# Antibody variants against the exodeoxyribonuclease 7 small subunit

The surface covered by this antibody Fv was a mostly helical patch on the exodeoxyribonuclease 7 small subunit of Staphylococcus epidermidis, where leucines and a tyrosine lay beside acidic side chains and a short loop. All structures and binding effects described here were computed, and none was measured.

Target sequence: MSKEKQSFEEMMKELENIVQKLDNEAVSLEESLDLYQRGMKLSANCDSTLKEAEKKVNELMQEEVGDKGNEETTDE

Starting design: VH: EVQLVESGGGLVKPGGSLRLSCAASGFTFSKVLMHWVRQTPEKRLEWVATIIFHNFWKYFPDSVKGRFTISRDNAKNSLYLQMNSLRAEDTAVYYCARSLYNPETRILYPIDVWGQGTTVTVSS VL: DIVMTQTPLSLSVTPGQPASISCKSSQRILTSQRYYMLNWYLQKPGQSPQLLIYYASIRYSGVPDRFSGSGSGTDFTLKISRVEAEDVGVYYCMQNYSSHLTFGGGTKVEIK

In silico complex, binder last:
């Protein structure tokens, strides 16, 4: 079985569920603490995933800009 | 050794204000729940406030909500209770107290350590 | 808020005899992890409260085994199998199931 992390969409859905439960006030104090800890971990993972995606996009954009810059210089 | 030491109690007229302090030592202060619990002259124990980990997670009973504020300074291992618009029924011994939470086992422990208390008297 | 009702209000006990204190909650205080969030404290004369029992039945570290807790649903009991002079004081139950902590009214235990 893969040990791969949750997808971004799965993480966001779980975060929404945690927030809804915490807003409901139906949970015990102990469950509130557990939901909070899980929410903080998921939020950090989402942020990490977004930063990785941004880094990859920037690398692709830099590679593509370099190619266009060389072509534009030669087109003169 | 784990210790909690309250200070700041005294005599105040109705409508006045007081700020209680609690100095903590012997444990990792930033990772615990902290409480204020008061004991009335009739020896009833009444919970007054809880603050969890940081200054954004707080609970109060209706009897003090809007009049009392709890805060913590994790760098100084200190807990505070700001009491405003004091009433005669706020007369009590105020205790600082802690509860542990273990996120790995998901176990919430009750209050296991109490300070010695500081006396607040609200009287005309 | 969850109301905690203790009975009796006071006990006068001959040394060496058992004592029993009742605490009833106005609602169930069982978590999804199946723990009753019911705690017992003793406040000896001139002292701060001290934890005796948590999760209804687990003795806190250093508490003598003559203290025991039991109960389920909304009905809980603290028993002292043989009361000693050092057990004199006021006993309180407390629930931390809710974010709004509440205490019972207290039971004073005296030696007669």

Residues are numbered sequentially along each chain, and binder residues are marked VH or VL. In the starting model, target Leu33 was surrounded by VH Leu33, Phe53, Trp57, Tyr101 and Leu108. CDR-H2 met target Tyr36, while VL reached target Ser28, Leu29 and Glu30. This design was the first running best, and each variant was built from and compared with the running best of its time.

## VH Arg106Tyr + VH Leu108Tyr

In CDR-H3, VH Arg106 formed a salt bridge with target Asp34, and VH Leu108 lay against target Leu29, Glu30 and Leu33. With tyrosine at both positions, the variant was predicted to bind more weakly and was dropped. It could not be placed reliably on the target. Lost charge pairing or crowding by the rings may have been responsible, but neither mutation was tested alone.

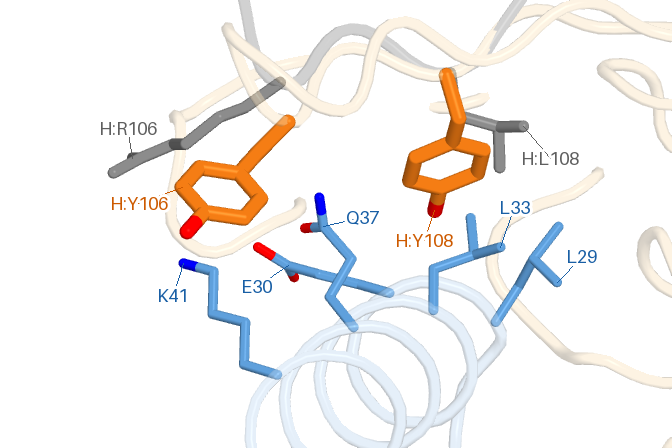
VH Arg106Tyr + VH Leu108Tyr, with the old binder overlaid on the new pose, showing old side chains in gray, new ones in orange, and target Leu29, Glu30, Leu33, Gln37 and Lys41 in blue. In every panel, a dashed line is a polar contact in that particular model; a bond that most other predictions lack is treated as absent in the text.

## VL Thr31Asp + VL Ser99Val

VL Thr31 in CDR-L1 only grazed target Glu30, and VL Ser99 in CDR-L3 had similarly faint contact with target Leu29. The modelled interaction got weaker, so the starting design stayed. No dependable pose emerged. An aspartate near target Glu30 could be repelled by the like charge, although a contribution from the valine could not be excluded.

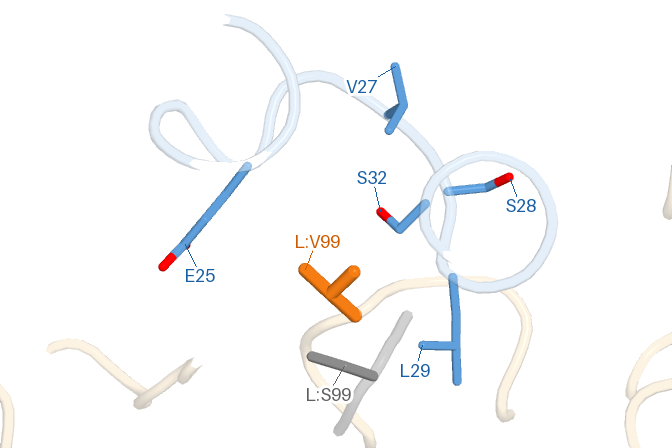
VL Ser99Val beside target Glu25, Val27, Ser28, Leu29 and Ser32.

## VH Tyr101Thr

VH Tyr101 in CDR-H3 rested against target Leu33 and Gln37. Threonine here was predicted to impair binding and was not kept. The new geometry was uncertain, but this single mutation suggested that a short, branched side chain could not cover the helix as the aromatic ring had.

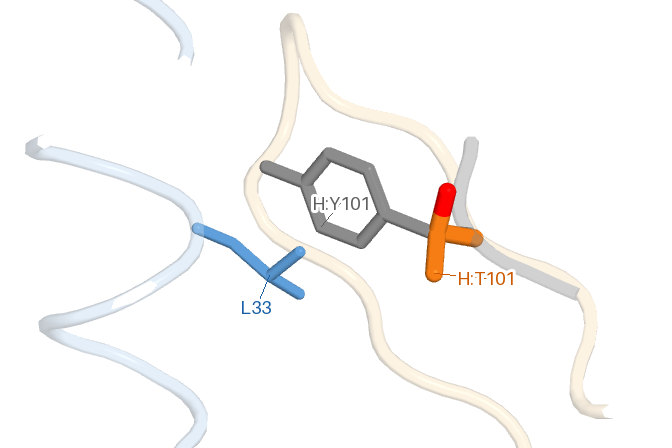
VH Tyr101Thr and target Leu33, with the old binder overlaid on the new pose.

## VH Arg106Lys

This mutation exchanged the CDR-H3 arginine paired with target Asp34 for another positive residue. Predicted binding was about the same, and arginine stayed. Lysine preserved both the salt bridge and the packing, suggesting that either cation suited the site. Elsewhere, VH His54 lost its hydrogen bond to target Tyr36, and VH Trp57 traded target Ser32 and Leu33 for Leu22.

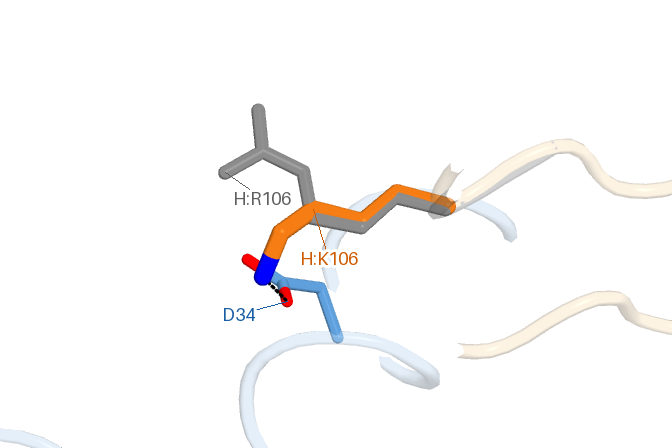
VH Arg106Lys beside target Asp34.

## VH Trp57Val + VL Gln33Lys

VH Trp57 in CDR-H2 covered target Ser32, Leu33 and Tyr36, while VL Gln33 in CDR-L1 hydrogen-bonded to target Glu30. The pair of mutations was predicted to improve binding, and the variant became the running best.

VH Val57 touched target Leu22 and Tyr36, and VL Lys33 formed a salt bridge with target Glu30. VH Leu33 gained contact with target Leu29, VH Ile52 met target Tyr36, and VH Tyr59 hydrogen-bonded to the backbone of target Leu22. VH Pro103 and Leu108 lost contact with target Gln37 and Glu30, respectively. Better charge pairing and a closer fit around the smaller valine were both plausible causes, and their shares could not be separated.

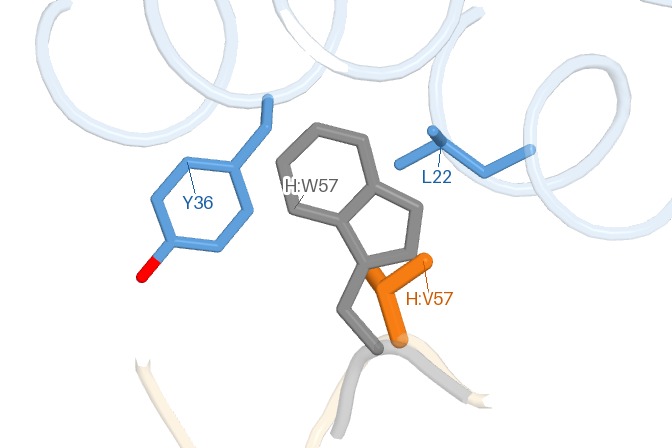
VH Trp57Val with target Leu22 and Tyr36, the old binder superimposed on the new pose.

## VL Tyr97Phe + VL Leu101Val

In CDR-L3, VL Tyr97 lay against target Ser28 and shared a backbone-to-backbone hydrogen bond with target Leu29, which VL Leu101 scarcely reached. The modelled interaction was essentially unchanged, and neither mutation was adopted. VL Phe97 kept both contacts, so the hydroxyl seemed dispensable, while VL Val101 had no consistent partner. VL Ser99 gained a hydrogen bond to the backbone of target Val27, and VH Leu33 lost touch with target Leu29.

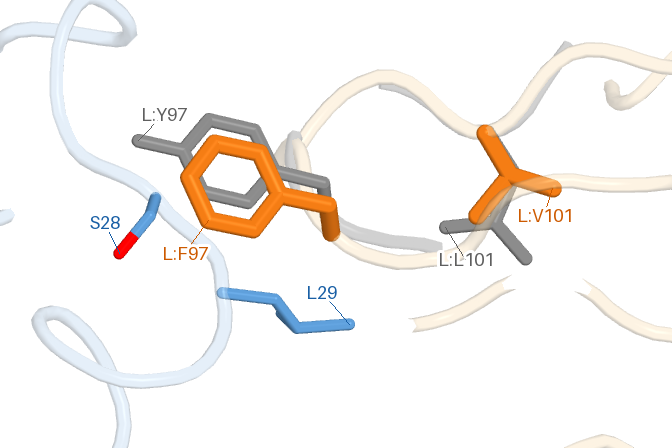
VL Tyr97Phe + VL Leu101Val near target Ser28 and Leu29.

## VH His54Trp + VH Tyr59Leu

Both CDR-H2 residues made hydrogen bonds: VH His54 to target Tyr36, and VH Tyr59 to the target's Leu22 backbone and Ser32, against which it also rested. This variant was predicted to bind much more weakly and was discarded. Its placement was too uncertain to assign contacts. Leucine cannot make the side-chain hydrogen bonds of tyrosine, and tryptophan needs more room than histidine, so either mutation may have disrupted the site.

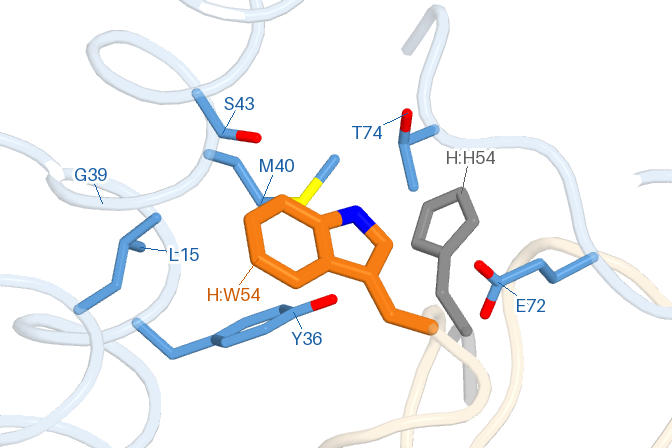
VH His54Trp with target residues including Tyr36, Gly39, Met40 and Ser43, the old binder overlaid on the new pose.

## VL Ser98Ala

VL Ser98 in CDR-L3 made only glancing contact with target Ser28 and Leu29. Removing its hydroxyl left predicted binding about level, and serine was retained. Alanine was just as peripheral, which probably explained the tolerance. Farther away, VH His54 settled against target Tyr36 and VH Tyr101 hydrogen-bonded to target Asp34, while VH Tyr59 lost its bond to target Ser32.

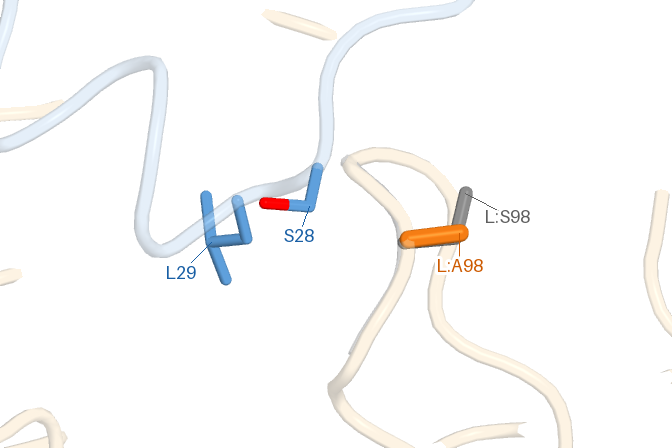
VL Ser98Ala next to target Ser28 and Leu29.

## VH Ile52Trp + VH His54Phe

Within CDR-H2, VH Ile52 touched target Leu33 and Tyr36, and VH His54 hydrogen-bonded to that same tyrosine. Together the mutations were predicted to diminish binding sharply, and the running best stood. There was no trustworthy pose to inspect. Tryptophan may have been too bulky, or the inability of phenylalanine's side chain to hydrogen-bond may have mattered.

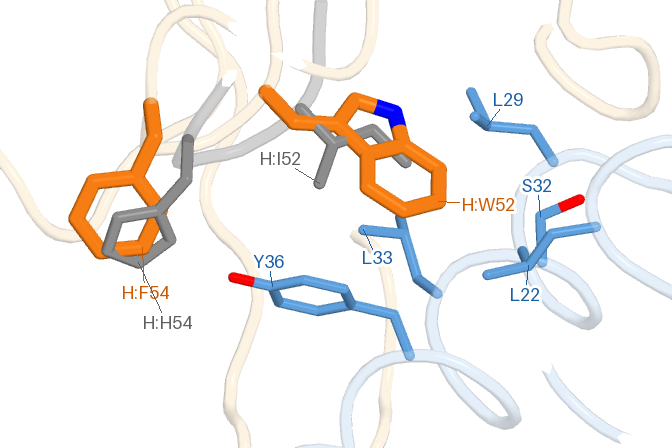
VH Ile52Trp + VH His54Phe with target Leu22, Leu29, Ser32, Leu33 and Tyr36.

## VH Ile52Phe

Here VH Ile52, in contact with target Leu33 and Tyr36, was changed alone. The variant was predicted to bind more tightly and took over as the running best. VH Phe52 spanned target Leu29, Ser32, Leu33 and Tyr36, and VH His54 added a backbone hydrogen bond with target Tyr36. VH Leu33 lost target Leu29, and VH Tyr59 let go of target Ser32. The ring's fit along successive helical turns apparently outweighed those losses.

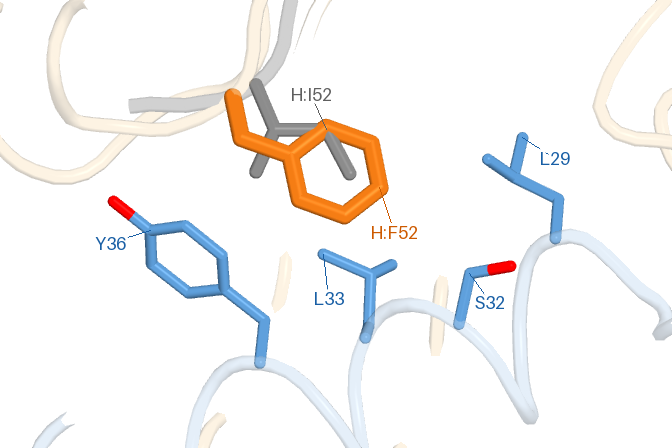
VH Ile52Phe beside target Leu29, Ser32, Leu33 and Tyr36.

## VH His54Asp

VH His54 now held target Tyr36 through hydrogen bonds, including the backbone one. Aspartate made little difference to the modelled interaction and was not carried forward. It still hydrogen-bonded to that tyrosine and also lay against it, suggesting that a modest-sized polar partner was sufficient. VH Tyr59 regained target Ser32 and VH Arg106 nestled against target Asp34, while VH Tyr101 lost target Gln37.

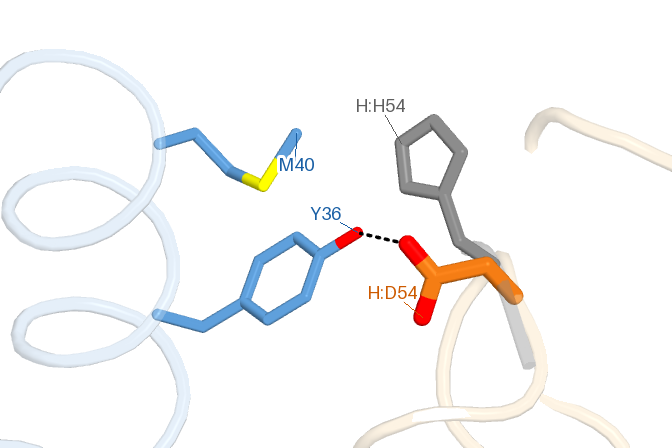
VH His54Asp with target Tyr36 and Met40.

## VL Thr31Ser + VL Ser99Thr

In the running best, VL Thr31 leaned on target Glu30, and VL Ser99 just brushed target Glu25 and Leu29. The modelled interaction got slightly stronger, making this the new running best. VL Thr99 hydrogen-bonded to target Glu25 and touched target Leu29. VL Ser31 largely withdrew from target Glu30, which gained a hydrogen bond from VL Ser32. Threonine's hydroxyl and methyl may have suited its mixed surroundings, but the small gain could have come from either loop.

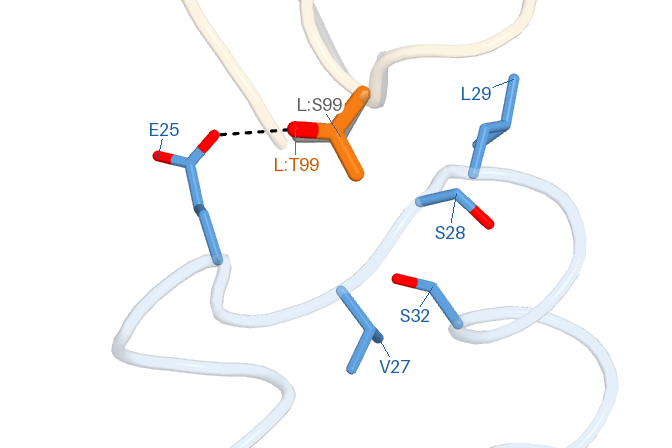
VL Ser99Thr near target Glu25, Val27, Ser28, Leu29 and Ser32.

## VL Ser31His + VL Thr99Leu

VL Ser31 hardly met target Glu30, whereas VL Thr99 bonded to target Glu25 and contacted target Leu29. Enlarging both was predicted to impair binding, and the variant was set aside.

VL His31 lay against target Glu30 and hydrogen-bonded to it, but that glutamate lost its bond to VL Ser32 and its packing with VL Lys33. VL Leu99 touched target Glu25 and Leu29 without a hydrogen bond. VH Tyr59 gained packing with target Leu22, and VH Pro103 replaced VH Tyr101 against target Gln37. The larger side chains may have disturbed the arrangement around the glutamates by more than their new contacts repaid.

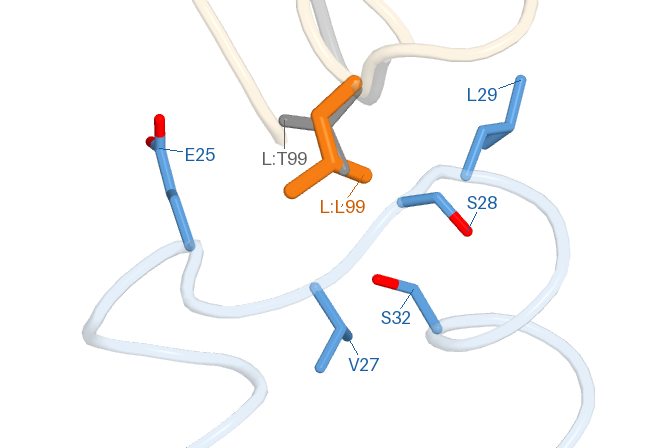
VL Thr99Leu with target Glu25, Val27, Ser28, Leu29 and Ser32.

## VH Phe52Leu + VL Thr99Val

VH Phe52 covered target Leu29, Ser32, Leu33 and Tyr36, while VL Thr99 engaged target Glu25 and Leu29. The variant was predicted to bind about as tightly as the running best and did not replace it.

VH Leu52 reached only target Leu33 and Tyr36, and VL Val99 kept threonine's partners without the hydrogen bond. VH Leu33, Val57 and Tyr59 picked up target Leu29, Leu22 and Ser32, respectively. VH Tyr101 lost target Asp34 and Gln37, and VL Lys33 lost its packing with target Glu30. Neighbours may have compensated for the missing ring, though the contacts did not fully explain the even result.

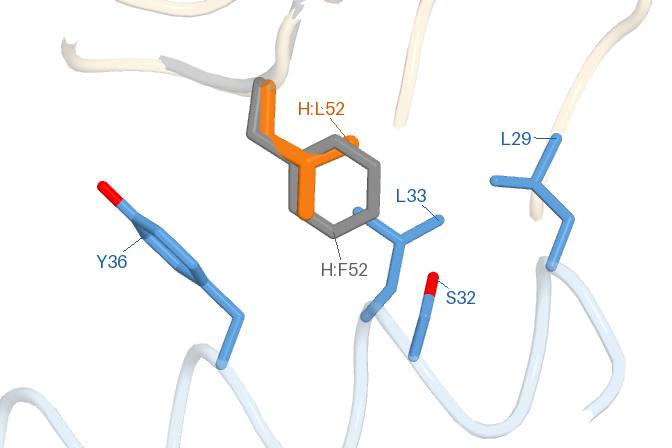
VH Phe52Leu beside target Leu29, Ser32, Leu33 and Tyr36.

## The overall best and what the predictions favored

The best design carried VH Ile52Phe + VH Trp57Val + VL Thr31Ser + VL Gln33Lys + VL Ser99Thr. It was predicted to bind far more tightly than the start, with moderate confidence in its modelled interface.

Final design: VH: EVQLVESGGGLVKPGGSLRLSCAASGFTFSKVLMHWVRQTPEKRLEWVATIFFHNFVKYFPDSVKGRFTISRDNAKNSLYLQMNSLRAEDTAVYYCARSLYNPETRILYPIDVWGQGTTVTVSS VL: DIVMTQTPLSLSVTPGQPASISCKSSQRILSSKRYYMLNWYLQKPGQSPQLLIYYASIRYSGVPDRFSGSGSGTDFTLKISRVEAEDVGVYYCMQNYSTHLTFGGGTKVEIK

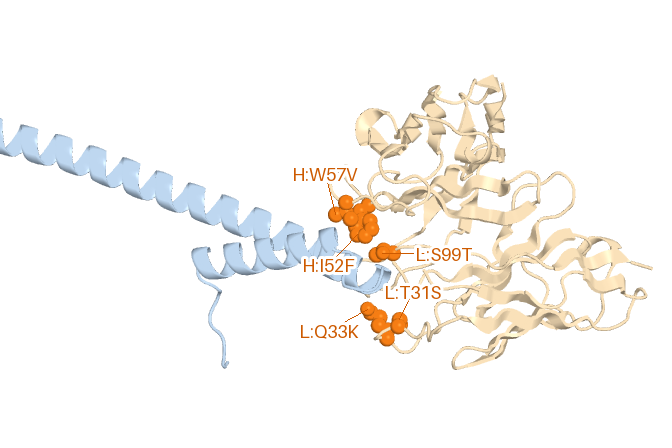
The whole final complex, with the target pale blue, the binder pale orange and side chains that differ from the start as orange spheres.

The predictions favored hydrophobic cover over target Leu29, Leu33 and Tyr36, supplied by VH Leu33, Phe52, Phe53, Val57, Tyr101 and Leu108. Single mutations supported phenylalanine over isoleucine at VH 52 and tyrosine over threonine at VH 101, although leucine at VH 52 was tolerated in a pair. At VH 54, either histidine or aspartate could hydrogen-bond to target Tyr36. At VL 97, either tyrosine or phenylalanine preserved the backbone bond to target Leu29.

Along the acidic rim, the models favored positive or small polar side chains. VL Lys33 formed salt bridges with target Glu30 and Asp34, VL Ser32 bonded to target Glu30, and target Glu25 paired with framework VH Lys65 while hydrogen-bonding to VL Thr99 and His100.

The combinations to avoid, on these predictions, were tyrosines at VH 106 and 108, a large aromatic at VH 54 alongside VH Trp52 or Leu59, VL Asp31 with Val99, and VL His31 with Leu99. Each was tested only as a pair, so the caution applied to the combination rather than to either member alone.